Interviewer: What are we starting from?

Designer: A nanobody facing a DUF4279 domain-containing protein from Pseudomonadota. The structures and binding effects here all come from computation, and none is measured.

Interviewer: The target's sequence is: MITTVNQDDCLDYFVVVHGIDPQTYERMAVHFECRRGGVRPTDQSRFISIPVTVGTLGSTLAWVKTELNGRHYELHLIVSVATNLSWGEVLIPAQIALLAGQAEAAIKIVFQLKRT

And the starting binder, numbered sequentially rather than by an antibody scheme, is: DVQLVESGGGLVQPGGSLRLSCAASGRTFSINAMGWFRQAPGKAREFVVAITDDYIVSDAVSLEGRFTISRDNAKNTVYLQINSLRPEDTAVYYCASLSYGSFFGKIRPEDVDYWGQGTLVTVSS

Modelled complex:
């Protein structure tokens, strides 16, 4: 049996930008006041993960598209789901899908399976 | 089940270095992210650094590059090299197994699947 995760308690949204150089990472970290990220050892490129809400998603995506125009990067919207169930479903609201599509952001759903 | 055993802690002088090891045993270990947390006396357990197949992940400036994580998949072992040790690095260091999704968001002790028992690092002044 799958418990539907409600928007306030169990779903977290992140805008994740991959493949950026350290200078771009630093600029974004300062702008968003967020230093969550990582380094790919093979090429030293970075990613940054920016927490967003339904209310801030659009402006965050727009800023990234404008600021990084002409640069190579990958843009993902991460929907993080924490569950103790073996299967389930996630509803992506049409507004979220539209904003991600307009920004050319792939939607990635990430499950955290908690065991008992 | 997964069992995590840390080693390599000890007493060091400021400016010194230590290499911590975390040997993992159990089923299907390689699909999880591995990382390190630390807990200074009287403080909450805090995330230090993690490693996956693709990334090295950190929450803050990764303590200014003094902490280097590496992984030996053949030995199911993760290492934490700590350089330029400072007294504020004194803590119990815990190896942790993390779900893949946890390092795109906030990495909290509640997101850890399995803990090691910890290894004490003391930096004397």
């Amino acid at each position: 049996m799958i418990t539907t995760v409600n928007q306030d308690d169990c779903l977290d949204y992140f805008v994740v930008v991959h493949g950026i150089d350290p200078q771009t990472y630093e600029r974004m970290a300062v702008h968003f006041e967020c230093r969550r990220g990582g380094v790919r050892p093979t090429d030293q490129s970075r990613f940054i993960s920016i927490p967003v809400t339904v209310g801030t998603l659009g402006s965050t995506l727009a800023w990234v598209k404008t600021e990084l125009n002409g640069r190579h990067y990958e843009l993902h919207l991460i929907v993080s789901v924490a569950t103790n169930l073996s299967w389930g479903e996630v509803l992506i609201p049409a507004q979220i899908a539209l904003l991600a599509g307009q920004a050319e952001a792939a939607i990635k759903i990430v499950f955290q399976l908690k065991r008992t | 089940d997964v069992q995590l055993v840390e080693s390599g802690g000890g007493l060091v002088q400021p400016g010194g270095s230590l290499r911590l090891s975390c040997a993992a045993s159990g089923r299907t270990f390689s699909i999880n992210a591995m990382g390190w947390f630390r807990q200074a006396p009287g403080k909450a357990r805090e995330f230090v650094v993690a490693i996956t197949d693709d990334y090295i992940v950190s929450d803050a400036v990764s303590l200014e590059g003094r902490f280097t994580i590496s992984r030996d998949n053949a030995k199911n072992t993760v290492y934490l090299q700590i350089n330029s040790l400072r007294p504020e690095d004194t803590a119990v260091y815990y190896c942790a197994s993390l779900s893949y999704g946890s390092f795109f968001g906030k990495i909290r002790p509640e997101d850890v699947d399995y803990w090691g028992q910890g290894t004490l690092v003391t930096v004397s002044s």

How does it sit?

Designer: Its CDR2 loop runs along a target strand, with Ile56 and Ser58 making backbone hydrogen bonds to target Val39 and Gly37. Binder Tyr55 lies against target His18, Val39, Arg40 and Phe47, and binder Asp59 forms a salt bridge with target Arg36. From CDR3, Phe104 rests on target Val16 and Ile78, Gly105 and Ile107 meet target Arg36, and Ser99 touches target Gln112.

Interviewer: Is binding impaired by the swap F104W?

Designer: Not at all; it's predicted to be enhanced. Tryptophan keeps phenylalanine's contacts with target Val16 and Ile78 and its backbone hydrogen bond to target Ser49, while reaching target Phe14, His18 and Phe47 too. The larger ring probably covers this mostly hydrophobic patch more fully. This variant becomes the incumbent, the design we build on and compare against.

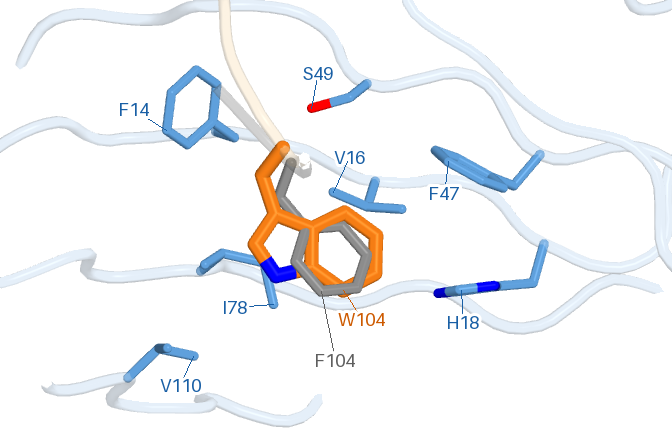
F104W among target Phe14, Val16, His18, Phe47 and Ile78, with the old side chain gray, the new one orange and target residues blue. Only one of the repeated predictions is pictured each time, with dashes for its possible hydrogen bonds; the discussion ignores those that don't recur across predictions.

Interviewer: Does I56L strengthen the binder's hold?

Designer: No, predicted binding gets weaker. Both residues bond to target Val39 through the backbone and lean on target Pro41, so the contacts don't explain it. Isoleucine's branching near the backbone may better suit an extended strand.

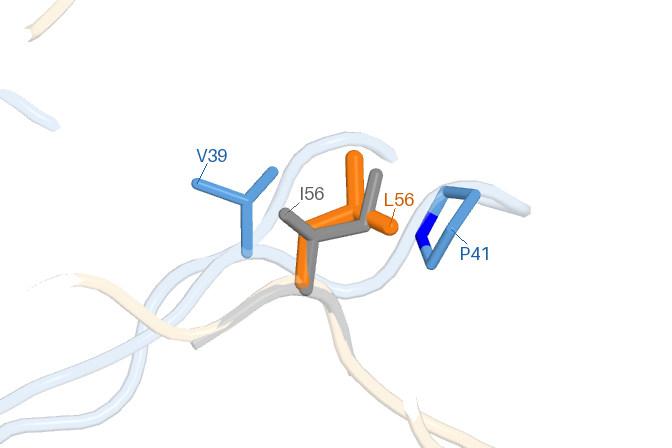
I56L beside target Val39 and Pro41.

Interviewer: Would Y100F+F103R be a favorable change?

Designer: No, it's computed to be unfavorable. Position 100 only trades a graze of target Val110 for one of target Gln112. Binder Arg103 gains a backbone hydrogen bond to target Arg36, and binder Asp113 a salt bridge to target Arg115. Putting arginine near arginine may offset those gains, but neither swap is tested alone.

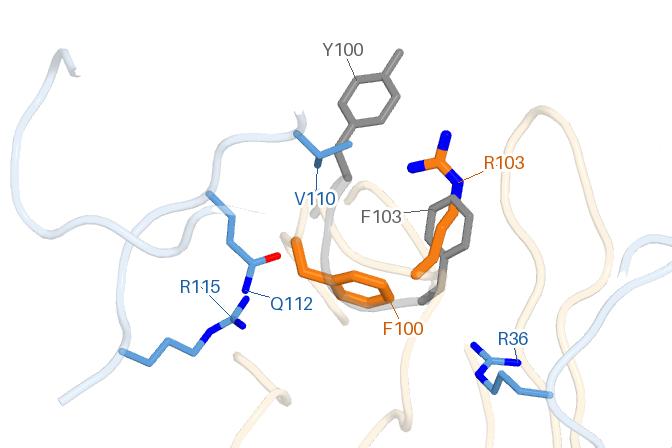
Y100F+F103R with target Arg36, Val110, Gln112 and Arg115.

Interviewer: If we swap in D54E+Y100E, does the binder hold on any differently?

Designer: Yes, it's modelled to hold on better. Binder Asp54 only brushes the target, whereas the longer glutamate lies along target Arg40 and forms a salt bridge with it. Binder Glu100 loses tyrosine's faint touch on target Val110 and has no steady partner. The bridge is a plausible explanation, though the swaps arrive together. Both join the incumbent.

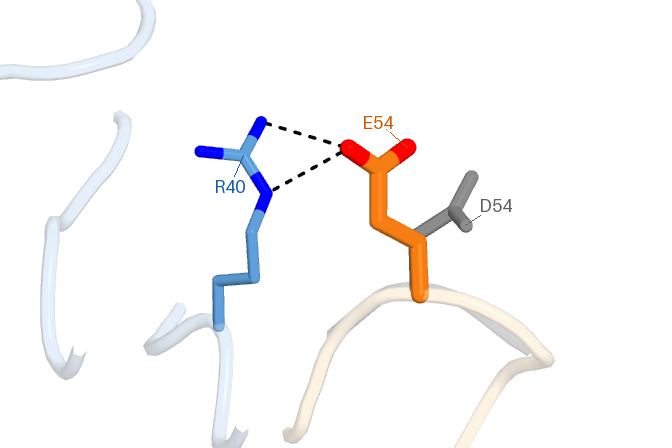
D54E beside target Arg40.

Interviewer: Does E100Y+W104Y improve binding?

Designer: No, the prediction is roughly neutral. Neither residue at 100 engages the target steadily. Binder Tyr104 keeps target Phe14, Val16 and Ile78 but gives up His18 and Phe47, and binder Val57 loses a contact the incumbent has with target Arg36. Another large aromatic seems tolerable at 104, at least in this pairing. The incumbent stays.

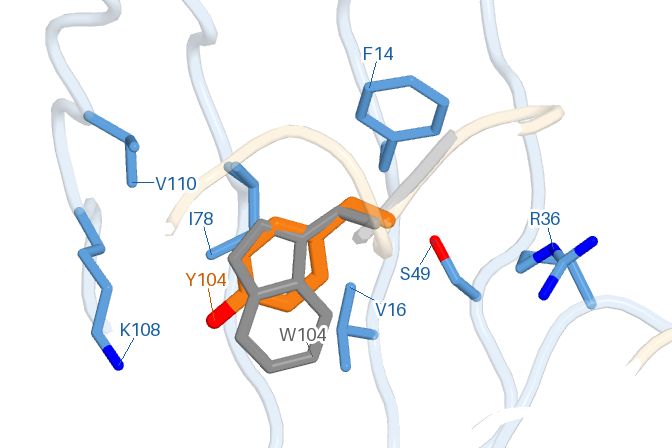
W104Y with target Phe14, Val16, Ser49 and Ile78.

Interviewer: Gain, loss or no change from S102P?

Designer: A predicted loss. Serine and proline both just skim target Gln112, although binder Val57 leaves target Arg36. The local contacts explain little; proline may force an awkward bend on CDR3.

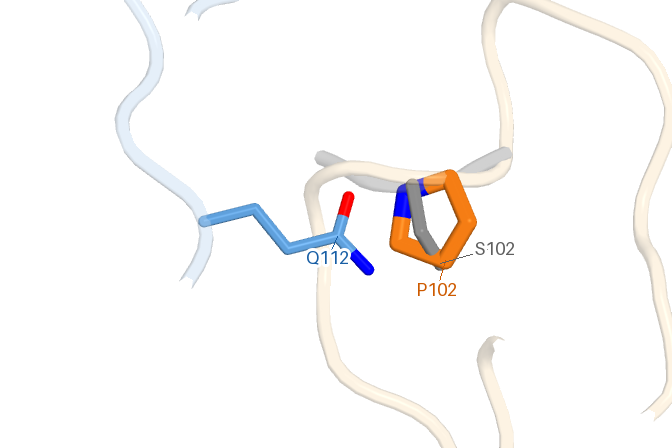
S102P near target Gln112.

Interviewer: Is binding impaired by Y55L+G105L?

Designer: Yes, severely in the prediction, and no reliable bound arrangement emerges. In the incumbent, Tyr55 hydrogen-bonds to target His18 and Arg40, which leucine's side chain cannot do. Gly105 bonds through its backbone to target Arg36, where a side chain might crowd the loop. Either swap could be responsible.

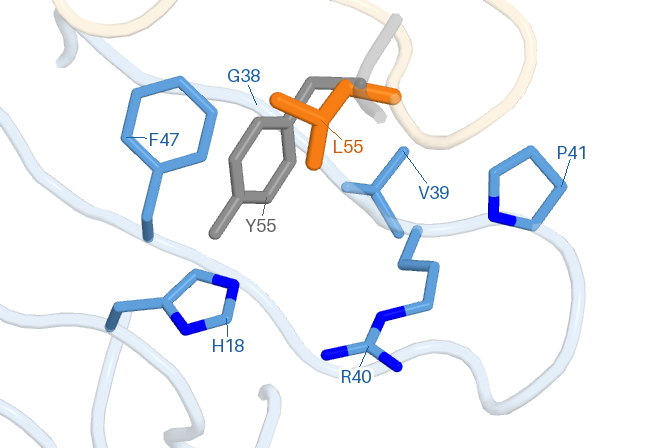
Y55L with target His18, Val39, Arg40 and Phe47.

Interviewer: Does Y55F+I107Y strengthen the hold?

Designer: No, binding is expected to weaken. Lacking the hydroxyl, binder Phe55 still sits against target His18, Arg40 and Phe47, but loses the hydrogen bonds and the contact with target Val39. Binder Tyr107 hardly reaches target Arg36, where isoleucine rested. Binder Val57 and Asp59 also let go of that arginine, and Trp104 leaves target Phe14, so the cost may be spread around.

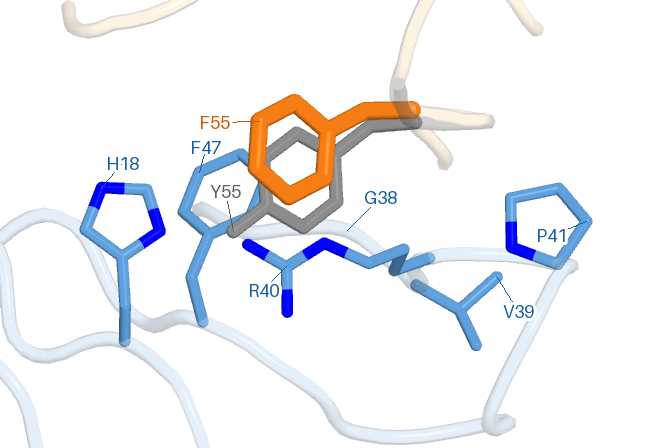
Y55F with target His18, Val39, Arg40 and Phe47.

Interviewer: Would you call E54G favorable?

Designer: No, the prediction is unfavorable. Glycine gives up both the packing and the salt bridge with target Arg40, leaving only glancing contact. Since this swap comes alone, it supports the idea that the binder's glutamate contributes, though added backbone flexibility could matter too.

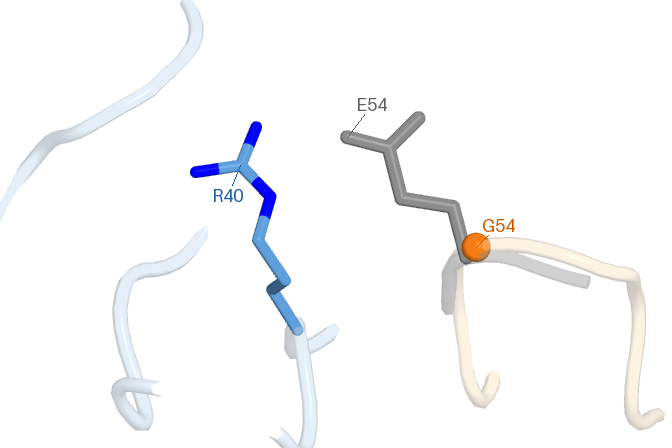
E54G beside target Arg40.

Interviewer: With I56Q+F103E swapped in, is the hold any different?

Designer: Yes, the modelled hold loosens. Binder Gln56 keeps isoleucine's contacts with target Val39 and Pro41. Glu103 replaces light touches on target Arg36 and Phe47 with a backbone hydrogen bond to that arginine, and binder Ser102 bonds to target Gln112. However, binder Tyr55, Val57 and Trp104 lose packing against target His18, Arg36 and Phe14, respectively. The new bonds apparently don't compensate.

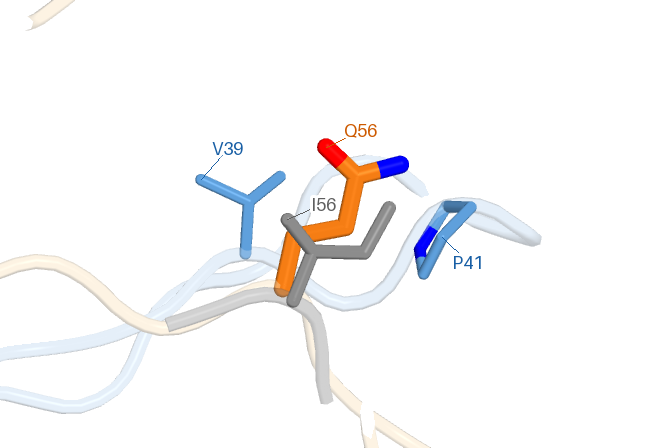
I56Q beside target Val39 and Pro41.

Interviewer: Does Y55F+I56V improve binding?

Designer: No, it makes predicted binding worse. Binder Phe55 again lacks tyrosine's hydrogen bonds. The shorter Val56 keeps the backbone pairing with target Val39 but no longer reaches target Pro41, and binder Val57 comes off target Phe47. Both swaps shed contacts, so I can't divide the blame.

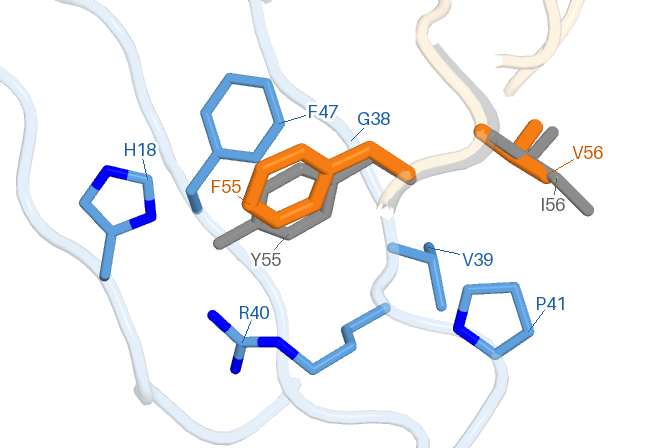
Y55F+I56V with target His18, Val39, Arg40, Pro41 and Phe47.

Interviewer: Gain, loss or no change from E54D+Y55E?

Designer: A large predicted loss, with no dependable placement on the target. The swaps shorten the side chain that reaches target Arg40 and remove the ring lying against target His18 and Phe47. Earlier designs dock with Asp54, so I suspect Glu55 more. A negative charge near an arginine seems a poor substitute for aromatic packing.

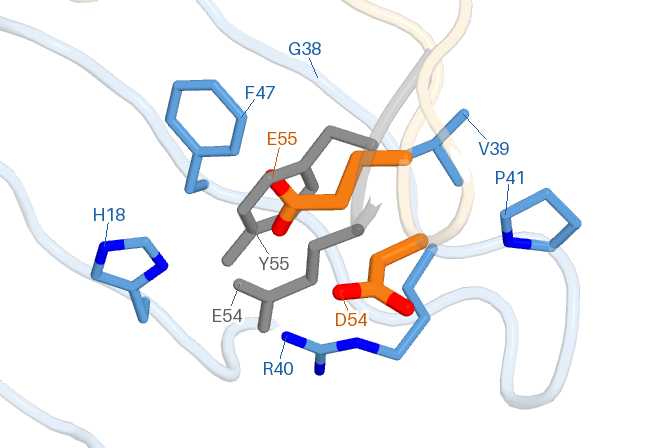
E54D+Y55E with target His18, Val39, Arg40 and Phe47.

Interviewer: Is binding impaired by W104G?

Designer: Yes, it's computed to be badly impaired. The backbone hydrogen bond to target Ser49 survives, but all the ring's packing on target Phe14, Val16, His18, Phe47 and Ile78 disappears. Binder Val57, Gly105 and Ile107 also lose target Arg36. This lone swap suggests that the aromatic side chain both covers the patch and steadies its neighbors.

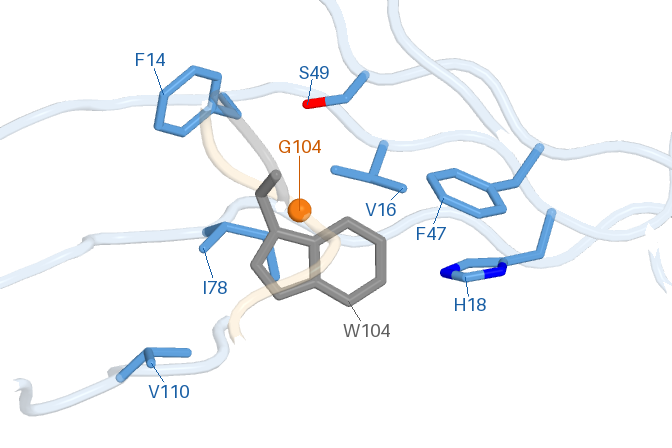
W104G with target Phe14, Val16, His18, Phe47, Ser49 and Ile78.

Interviewer: Does Y55R+V57E strengthen the hold?

Designer: No, predicted binding gets far weaker, and the binder finds no convincing position. The incumbent's Tyr55 and Val57 both lean on target Phe47. Making them charged probably spoils that hydrophobic contact, and binder Arg55 might also repel target Arg40. Their effects can't be separated.

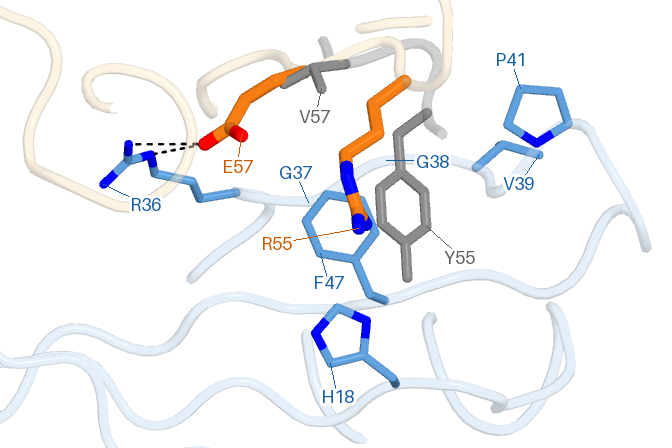
Y55R+V57E with target His18, Arg36, Val39 and Phe47.

Interviewer: Is Y55W+S102Y a favorable change?

Designer: No, it's modelled as unfavorable. Binder Trp55 keeps packing on target Val39, Arg40 and Phe47 and adds Gly38 and Arg46, but loses target His18 and tyrosine's hydrogen bonds. Binder Tyr102 settles on target Val110, where serine only skimmed Gln112. Meanwhile, binder Val57 and Asp59 release target Arg36, and Trp104 leaves target Phe14. The added bulk may shift the fit.

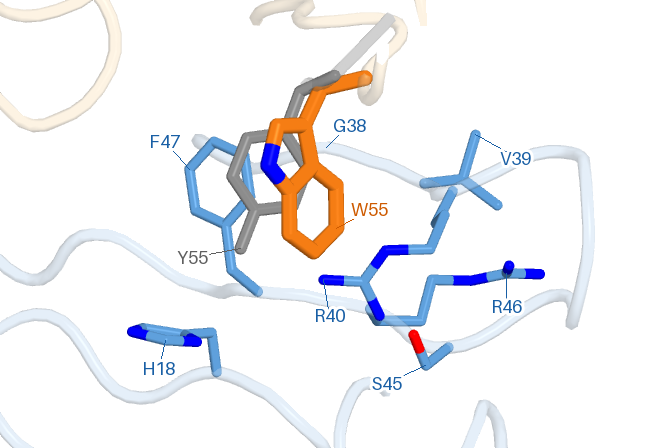
Y55W with target His18, Gly38, Arg40, Arg46 and Phe47.

Interviewer: If we swap in S58P+K106P, does the binder hold on differently?

Designer: Yes, it's predicted to hold on better, which the contacts don't explain. Binder Pro58 loses serine's backbone hydrogen bond to target Gly37 and only brushes that stretch. Pro106, like lysine, just grazes target Arg36, while binder Val57, Asp59 and Ile107 all lose their grip on it. The prolines may stiffen the loops in a useful shape, or removing lysine may ease charge repulsion. Both swaps enter the incumbent.

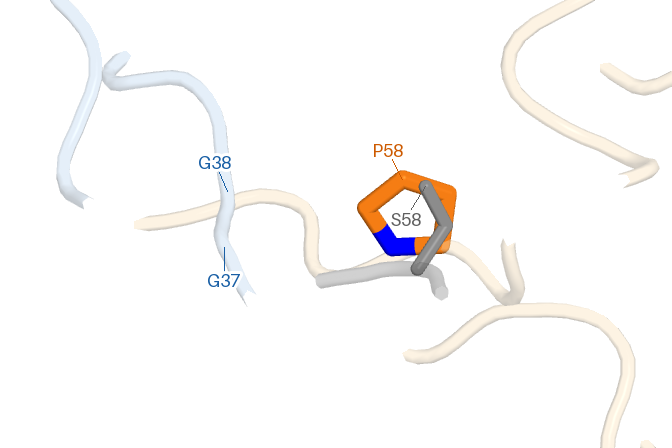
S58P beside target Gly37 and Gly38.

Interviewer: Does Y55T+G105Q improve binding?

Designer: No, it makes predicted binding much worse, leaving no trustworthy complex. Threonine has a hydroxyl, but is probably too short to span target His18, Arg40 and Phe47 as tyrosine does. Glutamine may disturb the binder's backbone bond from 105 to target Arg36. Again, either could be the cause.

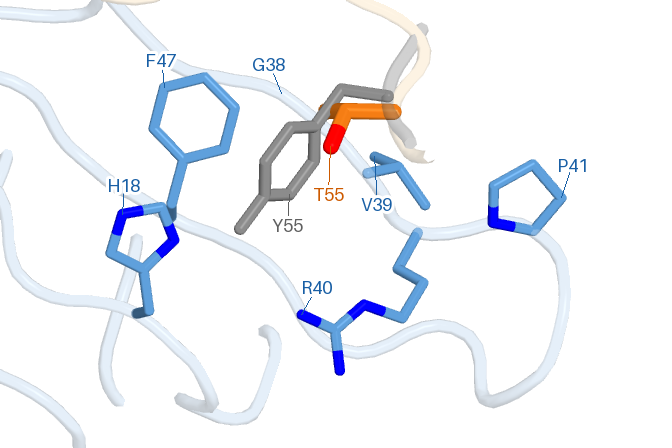
Y55T with target His18, Val39, Arg40 and Phe47.

Interviewer: Gain, loss or no change from S99Q+D113W?

Designer: Essentially no predicted change. Binder Gln99 turns serine's light touch on target Gln112 into packing and hydrogen-bonds to the backbone of target Leu113. Binder Trp113 rests on that leucine, where aspartate had no steady contact. These additions seem to bring no net benefit, so the incumbent stays.

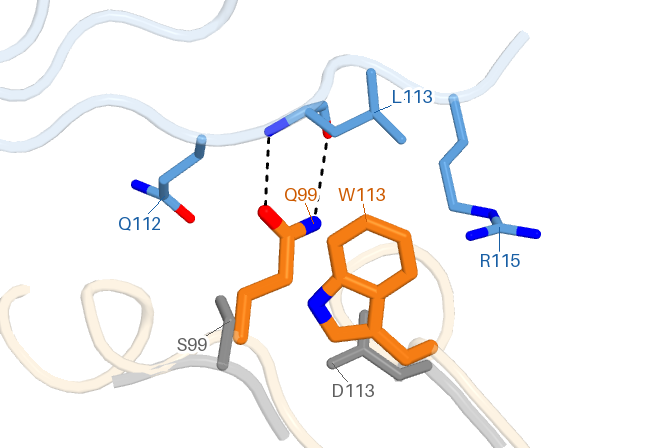
S99Q+D113W with target Gln112, Leu113 and Arg115.

Interviewer: Which design comes out best overall?

Designer: The one carrying D54E+S58P+Y100E+F104W+K106P. It's predicted to bind far better than the start, with moderate confidence in the modelled interface.

Its sequence is: DVQLVESGGGLVQPGGSLRLSCAASGRTFSINAMGWFRQAPGKAREFVVAITDEYIVPDAVSLEGRFTISRDNAKNTVYLQINSLRPEDTAVYYCASLSEGSFWGPIRPEDVDYWGQGTLVTVSS

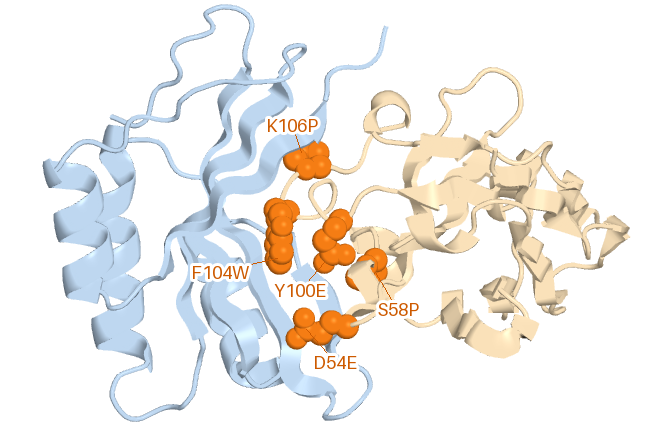
The final complex, with the target pale blue, the binder pale orange and side chains that differ from the start as orange spheres.

Interviewer: So what does this target want from a binder?

Designer: The predictions favor a large aromatic at binder position 104, with tryptophan covering target Phe14, Val16, His18, Phe47 and Ile78. At 55 they favor tyrosine, whose ring packs while the residue hydrogen-bonds to target His18 and Arg40. Every variant replacing it fares worse, especially without an aromatic ring, though each carries a second swap.

Around those anchors, they favor binder Glu54 reaching target Arg40, Ile56 pairing with target Val39 and resting on Pro41, and hydrophobic Val57 and Phe103 against target Phe47. Binder Gly101 and Gly105 supply backbone bonds to target Gln112 and Arg36. Prolines at 58 and 106 are favored as a pair.

They argue against stripping either aromatic anchor, against proline at 102 and, less certainly, against enlarging Gly105 or putting charges at 57 or 103. Extra peripheral contacts bring no clear predicted gain, so the priority is a close fit on the target's hydrophobic strands and Arg40.